# Antibody substitutions against an Anaeromyxobacter probable Fe(2+)-trafficking protein

This site on the probable Fe(2+)-trafficking protein of Anaeromyxobacter sp. mixes aromatic and aliphatic side chains with charged and polar ones, across both helices and loops. The chemical problem is to cover the greasy surface without leaving buried polar groups short of partners.

Target sequence: MARMVMCKKLGKELPGLTFKPFPNELGQRIYDSVSQDAWKLWLEHFKMIMNEYRLSPADPRSQEILYQQAEQFFFSEGAQLPPDYRPPRSKG

Starting antibody Fv: VH: QVQLVQSGAEVKKPGASVKVSCKASGYTFTDYSIHWVRQAPGQGLEWMGYIDPGDGSTKYNEKFKGKATMTSDTSASTAYMELSSLRSDDTAVYYCAREGYYGGLLEMYWGQGTTVTVSS VL: DIVMTQSPSTLSASVGDRVTITCKASQSVFFFAAWYQQKPGKAPKLLISDATALKSGVPSRFSGSGSGTEFTLTISSLQPDDFATYFCQQYFLWPYTFGQGTKLEIK

Here is the predicted structure of the unmutated complex.
């Protein structure tokens, strides 16, 4: 039985993550208030960021960007998406 | 097309050093990092570190600090890894690999490997 | 260092079988996991990146799944060319680390 969260990004109650995504306060906020579906949207967003900067995720600069962009994506003012939002088709 | 061609096999005695080369072609050499990975006979893969030819910066796996030195020559589009104070347990195949991201997805292109044998 | 624990170490199978190889990370690597195939005397070949993304030129019978700490490589119908050693790898944090490998042998 999936743990349900009131998803901050999608504005409705949805299954939450089965793991804490970061070992910090941001990770706890995401665990408490971001759904699996919203997490998938974030991963697509982060892939686009990685393409733009062409950085390894292991680079300290990428780690800093990861945390900053995740916080902005989920929790900044105006970050909520319509509940039925579907991302544009991704490129291969 | 991306291609990495490594120098030939080496046989060394304990205490010697060896410098393995990795010549890149088919892309802009300074745009992508070169990683080094070793594989001892019958064993798995171990990441040794990387060099960014664009600015010469390096990152070493702590296990190989003091053993391996990674350099590059941008005019020759060639990365190098030198192993010092060789021991018999340094016997392995050493691979170079180019790491890149395309469409946000990992791309890895590997050299053919260089066998270094250390025996008395 | 993030430990990647791969199972099984050896897998015997016949052509046409469905095979599954599992890799567990000692901490979350999110989707930053890759699968490689290696044949004797050859360099590793990247099959799957980002946990699930099939690389160009890799047969569609290969698939990857998982995220976080558990990842699976599946070959839906084993072919003769698929007998090789398979490695998972995480690239979320330095040092990059690999699983110990799964040798897939003909039964």
């Amino acid at each position: 039985m999936a743990r349900m969260v009131m998803c901050k990004k999608l504005g409705k109650e949805l299954p939450g993550l089965t793991f804490k995504p970061f070992p910090n306060e941001l990770g706890q906020r995401i665990y408490d208030s971001v759904s699996q579906d919203a997490w998938k949207l974030w991963l697509e967003h982060f892939k686009m960021i990685m393409n733009e900067y062409r950085l390894s995720p292991a680079d300290p600069r990428s780690q800093e960007i990861l945390y900053q962009q995740a916080e902005q994506f989920f929790f900044s003012e105006g970050a909520q998406l319509p509940p039925d939002y579907r991302p544009p088709r991704s490129k291969g | 097309q991306v291609q990495l061609v490594q120098s030939g096999a080496e046989v060394k005695k304990p205490g010697a050093s060896v410098k393995v080369s990795c010549k890149a072609s088919g892309y802009t050499f300074t745009d992508y990092s070169i990683h080094w990975v070793r594989q001892a006979p019958g064993q798995g893969l171990e990441w040794m570190g990387y060099i960014d030819p664009g600015d010469g910066s390096t990152k070493y796996n702590e296990k190989f600090k003091g053993k391996a030195t990674m350099t590059s020559d941008t005019s020759a589009s060639t990365a190098y890894m030198e192993l010092s104070s060789l021991r018999s347990d340094d016997t392995a195949v050493y691979y170079c690999a180019r790491e890149g991201y395309y469409g946000g997805l990992l791309e890895m292109y590997w050299g053919q490997g260089t066998t270094v044998t250390v025996s008395s | 260092d993030i430990v990647m624990t791969q199972s099984p170490s050896t897998l015997s199978a016949s052509v046409g079988d469905r095979v599954t190889i599992t890799c567990k990370a000692s901490q979350s690597v999110f989707f930053f996991a890759a699968w490689y195939q290696q044949k004797p005397g050859k360099a590793p070949k990247l099959l799957i990146s980002d946990a699930t993304a099939l690389k160009s030129g890799v047969p569609s019978r290969f698939s990857g799944s998982g995220s976080g700490t558990e990842f699976t490589l599946t070959i839906s119908s084993l072919q003769p060319d698929d007998f090789a050693t398979y490695f998972c790898q995480q690239y979320f944090l330095w040092p990059y680390t690999f699983g110990q490998g799964t040798k897939l042998e003909i039964k």

All structures are computed, and each change in binding reflects a prediction model's assessment of the interface rather than a measurement. Numbering runs sequentially along each chain, not by an antibody scheme.

The starting design, which serves as the first lead, meets the target mostly through aromatic residues in CDR-L1, CDR-L3 and CDR-H3.

## Step 1: light-chain F31I, F32W and W94M

The light-chain F31I, F32W and W94M variant's predicted grip on the target is looser than before. In the current lead, light-chain F31 lies against target L43 and K47, F32 against target F46 and P57, and W94 along target A58, D59 and P60. The variant cannot be placed reliably, so its contacts are unknown and no single substitution takes the blame. All three are dropped.

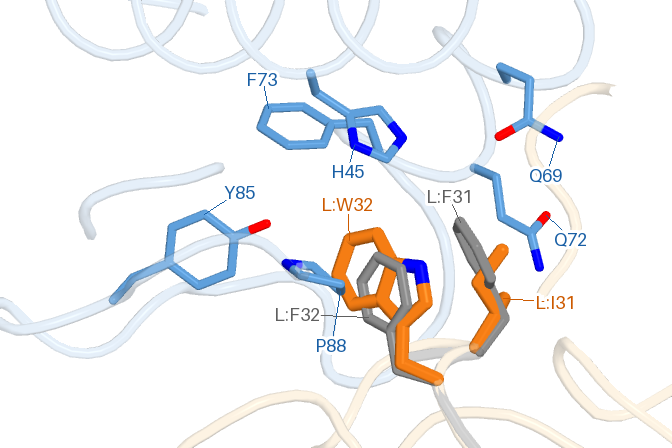
Light-chain F32W and F31I, with the old binder laid onto the new pose near target H45, F73 and Y85; old side chains are gray, new ones orange and target residues blue. Throughout, dashed lines are the polar contacts of just the one model drawn; only those that persist from model to model count as bonds in the text.

## Step 2: light-chain L93Y

The computed verdict on light-chain L93Y is that binding worsens. The CDR-L3 leucine only grazes target A58 and Q63. A bulkier ring may fit poorly there, but the variant yields no dependable structure to confirm this. Leucine stays.

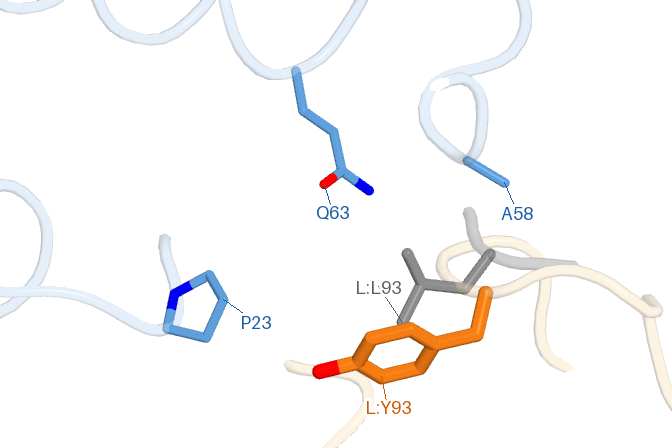
Light-chain L93Y with target P23, A58 and Q63.

## Step 3: heavy-chain Y102D, light-chain F30M and Y96W

The predicted effect of heavy-chain Y102D with light-chain F30M and Y96W is strongly favorable for binding, and this variant becomes the current lead. In CDR-L1, F30 rests on target P21, F22 and W39, whereas M30 nestles among target F22, W39, W42, L43, F46 and L66. Flexible methionine plausibly follows this hydrophobic pocket better than a rigid ring.

Heavy-chain Y102D gives up a faint contact with target N51. Light-chain Y96W trades a hydrogen bond to target S56 for glancing contact with S56 and A58. Nearby, light-chain F92 reaches target F22, and light-chain W94 gains a hydrogen bond to the target A58 backbone while losing some packing. Methionine offers the clearest structural explanation, but its contribution is not isolated.

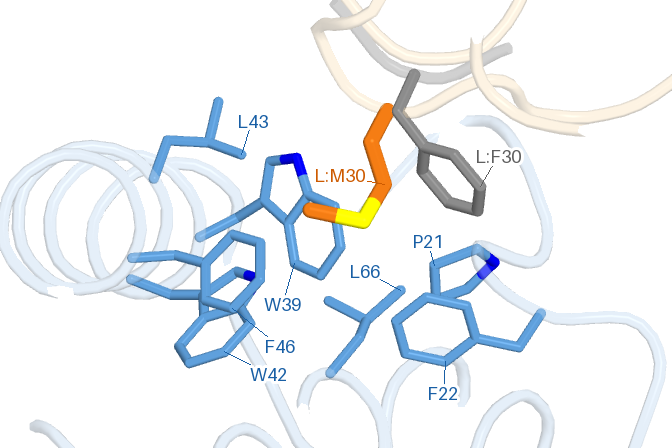
Light-chain F30M with target F22, W39, W42, L43, F46 and L66.

## Step 4: light-chain T52S

Binding after light-chain T52S is tentatively predicted to be unchanged. The CDR-L2 threonine just brushes target K47 and serine makes no lasting contact, so the methyl group seems to matter little. The current lead keeps threonine.

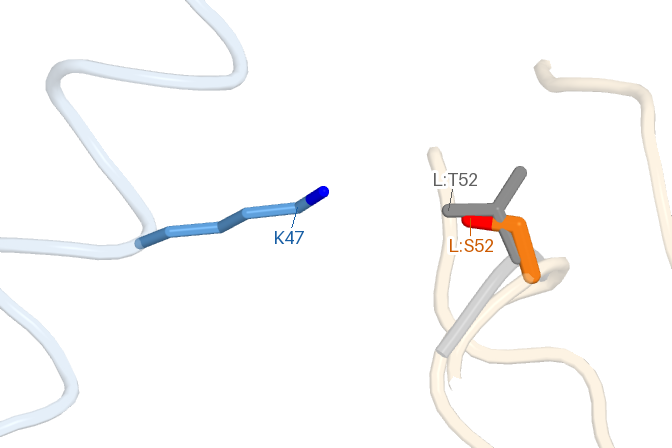
Light-chain T52S with target K47.

## Step 5: light-chain S28I

After light-chain S28I, the binder is expected to lose affinity relative to the current lead. Serine sits against target F19 and P21, while isoleucine touches target P21 and W39. Its CDR-L1 neighbor M30 loses target F22 and W39, and light-chain F92 also loses target F22. The branched side chain appears to disturb packing around the pocket, and it is not kept.

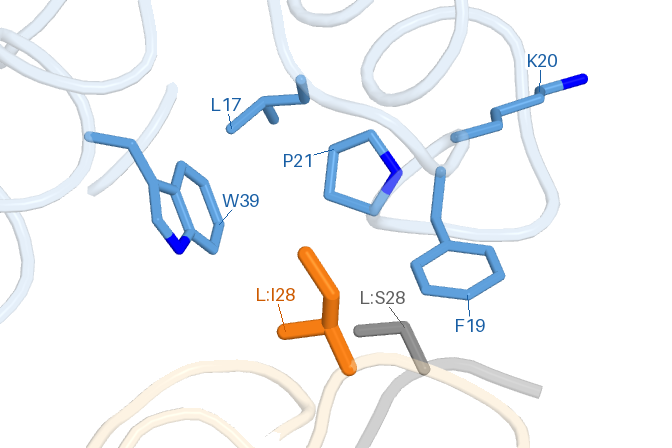
Light-chain S28I with target F19, P21 and W39.

## Step 6: light-chain W94Y

Modelled binding under light-chain W94Y is preserved. Both rings contact target A58, but tryptophan hydrogen-bonds to its backbone and tyrosine to target S56. The heavy chain gains contacts, while light-chain F92 loses target F22. One polar aromatic seems able to stand in for the other, and the current lead retains tryptophan.

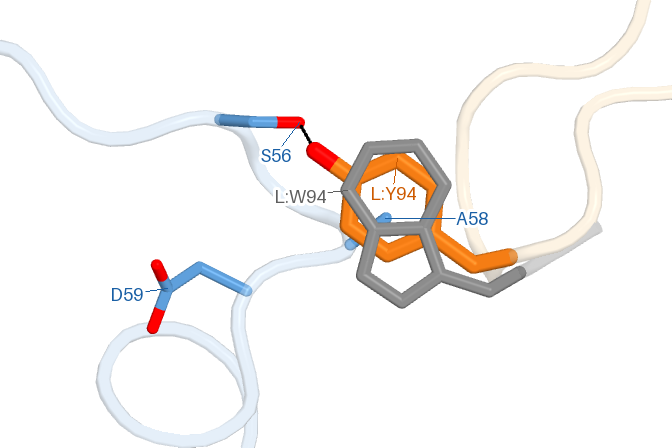
Light-chain W94Y with target S56, A58 and D59.

## Step 7: heavy-chain D31E, light-chain F92W and W94M

With heavy-chain D31E and light-chain F92W and W94M, the predicted grip is far looser. In the current lead, heavy-chain D31 hardly reaches target R54. Light-chain F92, however, fits against target F22, Q63 and L66, and light-chain W94 engages target S56 and A58. Disrupting these CDR-L3 contacts is a plausible cause, though the variant has no trustworthy pose and the substitutions are not separated. None is carried forward.

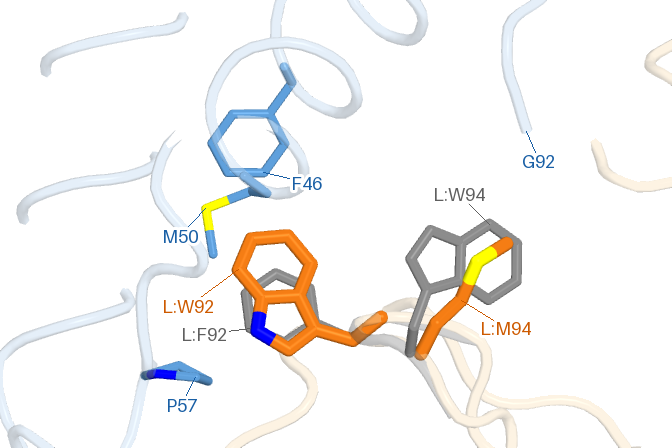
Light-chain F92W and W94M, with the old binder laid onto the new pose near target F46, M50 and P57.

## Step 8: heavy-chain Y32W

The computed verdict on heavy-chain Y32W is that binding holds steady. The larger CDR-H1 ring turns a marginal contact with target R54 into fuller packing, apparently to little benefit. Tyrosine stays.

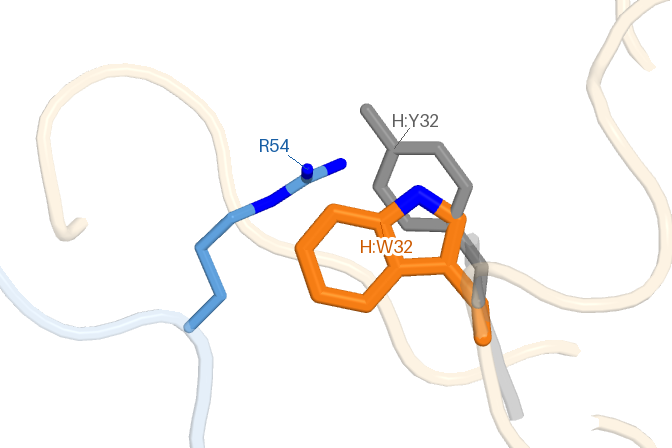
Heavy-chain Y32W with target R54.

## Step 9: light-chain F31Y

Light-chain F31Y has a favorable predicted effect on binding and joins the current lead. Both rings lie against target L43, F46 and K47, so the contacts do not explain the gain. The added hydroxyl may suit a position where hydrophobic helix surface meets a lysine and solvent.

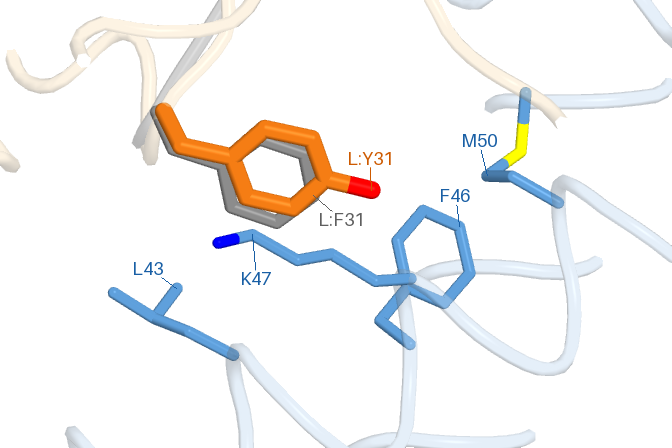
Light-chain F31Y with target L43, F46, K47 and M50.

## Step 10: heavy-chain L105P

Binding after heavy-chain L105P is tentatively predicted to be reduced. Neither residue makes steady target contact, but proline restricts the backbone and may reshape CDR-H3. Heavy-chain E99 and Y101 both lose target S56, and light-chain S28 loses target F19. New salt bridges from heavy-chain D52 to target R89 and K91 apparently fail to compensate. The current lead is unchanged.

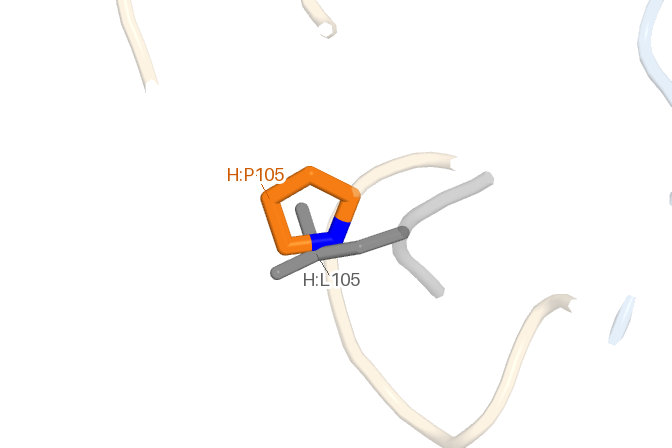
Heavy-chain L105P, with no target residue close enough to draw.

## Step 11: light-chain Y91L, F92I and L93H

After light-chain Y91L, F92I and L93H, the binder is expected to show a loss in affinity. In CDR-L3, position 91 loosens its hold on target P57, and position 93 leaves target Q63. Position 92 exchanges target F22, Q63 and L66 for P57, losing a backbone hydrogen bond as well. The whole pose shifts, suggesting that this stretch collectively helps orient the antibody. The set is dropped.

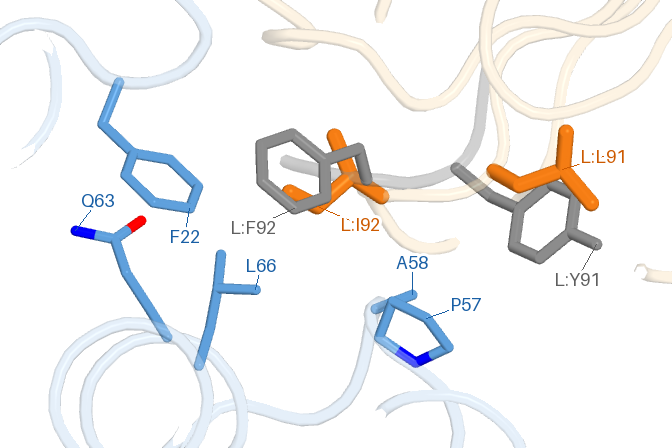
Light-chain F92I and Y91L with target F22, P57, Q63 and L66.

## Step 12: heavy-chain S33R

Modelled binding under heavy-chain S33R is slightly improved, and the substitution is kept. The CDR-H1 serine has no stable target partner, whereas the long, positive arginine forms a salt bridge with target D59. Hydrogen bonds also appear from heavy-chain Y32 to target R54 and from light-chain W94 to target D59. The cost of stripping water from charged groups may keep the gain small.

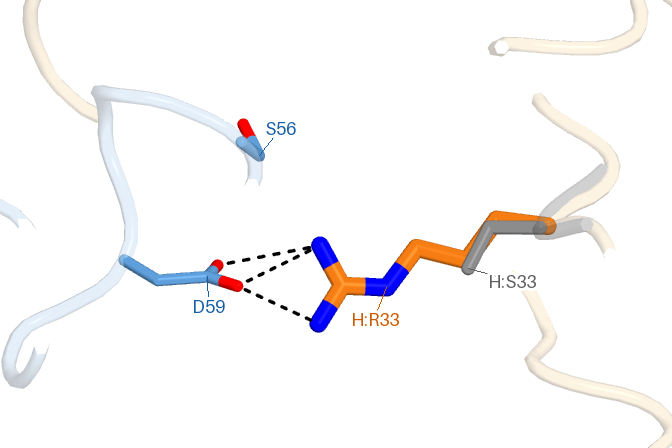
Heavy-chain S33R with target S56 and D59.

## Step 13: heavy-chain L105P

Made in the current lead, heavy-chain L105P gives a slightly tighter predicted grip and is carried forward. The position still has no steady target contact. Heavy-chain Y101 gains packing against target R54, while heavy-chain Y32 loses its hydrogen bond to that residue.

Unlike in step 10, the contacts with target S56 survive. The two backgrounds differ only by heavy-chain S33R, so its salt bridge may steady the interface while CDR-H3 adjusts to proline.

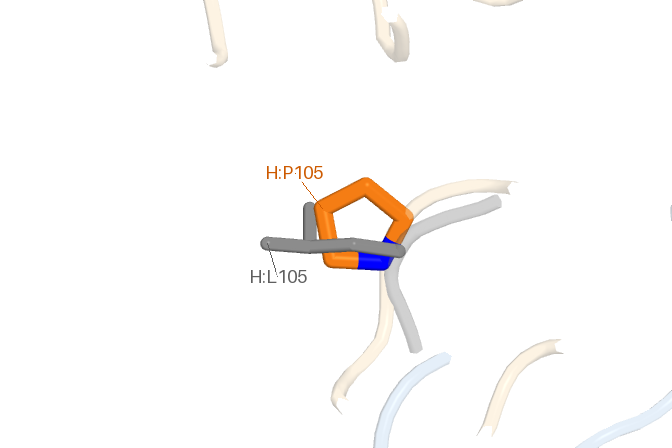
Heavy-chain L105P, with no target residue near enough to be shown.

## Step 14: light-chain W96Y

The computed verdict on light-chain W96Y is that binding stays about level. Tryptophan only skims target A58. Tyrosine hydrogen-bonds to target S56, but heavy-chain E99 loses its own bond there, perhaps an even trade. Heavy-chain D102 also gains a salt bridge with target R54. Tryptophan stays, although this reversion suggests it is not the main source of the gain in step 3.

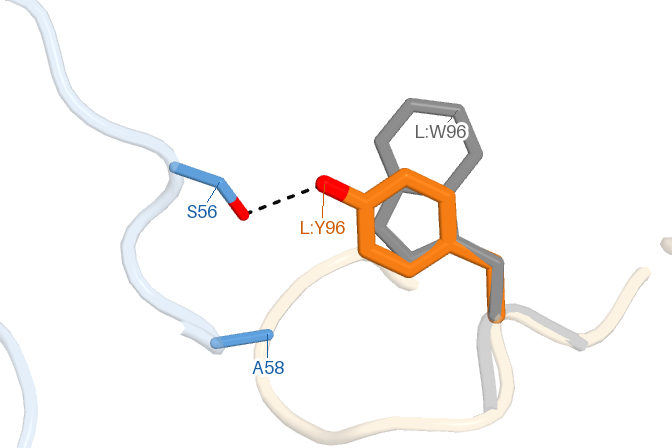
Light-chain W96Y with target S56 and A58.

## The resulting design

The best design is that of step 13, with far better predicted binding than the start. It carries heavy-chain S33R, Y102D and L105P and light-chain F30M, F31Y and Y96W.

Final sequence: VH: QVQLVQSGAEVKKPGASVKVSCKASGYTFTDYRIHWVRQAPGQGLEWMGYIDPGDGSTKYNEKFKGKATMTSDTSASTAYMELSSLRSDDTAVYYCAREGYDGGPLEMYWGQGTTVTVSS VL: DIVMTQSPSTLSASVGDRVTITCKASQSVMYFAAWYQQKPGKAPKLLISDATALKSGVPSRFSGSGSGTEFTLTISSLQPDDFATYFCQQYFLWPWTFGQGTKLEIK

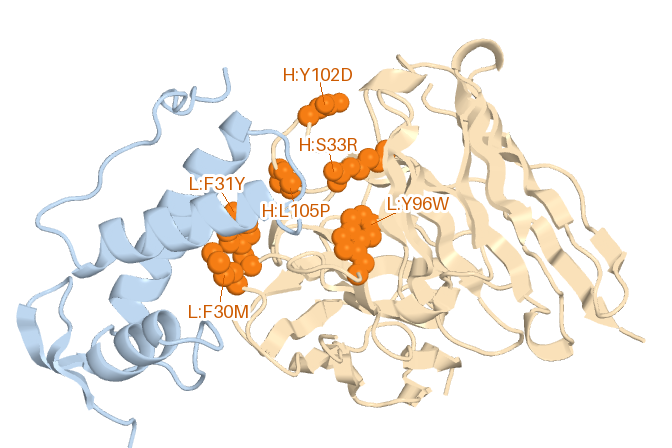
The whole final complex, with the target pale blue, the binder pale orange and side chains that differ from the start as orange spheres.

## What this target wants

The predictions favor a light chain that covers the target's hydrophobic surface. In CDR-L1, that means flexible M30 in the pocket, small S28 beside it, and aromatic Y31 and F32 against the helix. In CDR-L3, they favor keeping Y91, F92 and L93 against target P57, Q63 and L66. Light-chain positions 94 and 96 each accept tryptophan or tyrosine.

Along the target loop from R54 to D59, they favor a positive heavy-chain R33, a hydrogen-bond acceptor at heavy-chain E99 and an aromatic heavy-chain Y101. Heavy-chain P105 helps slightly, and only with R33 present.

The predictions disfavor isoleucine at light-chain 28, tyrosine at light-chain 93, and the tested combinations that replace several closely packed rings among light-chain 31, 32, 91, 92 and 94. Added contacts alone are a poor guide, especially when they displace existing ones.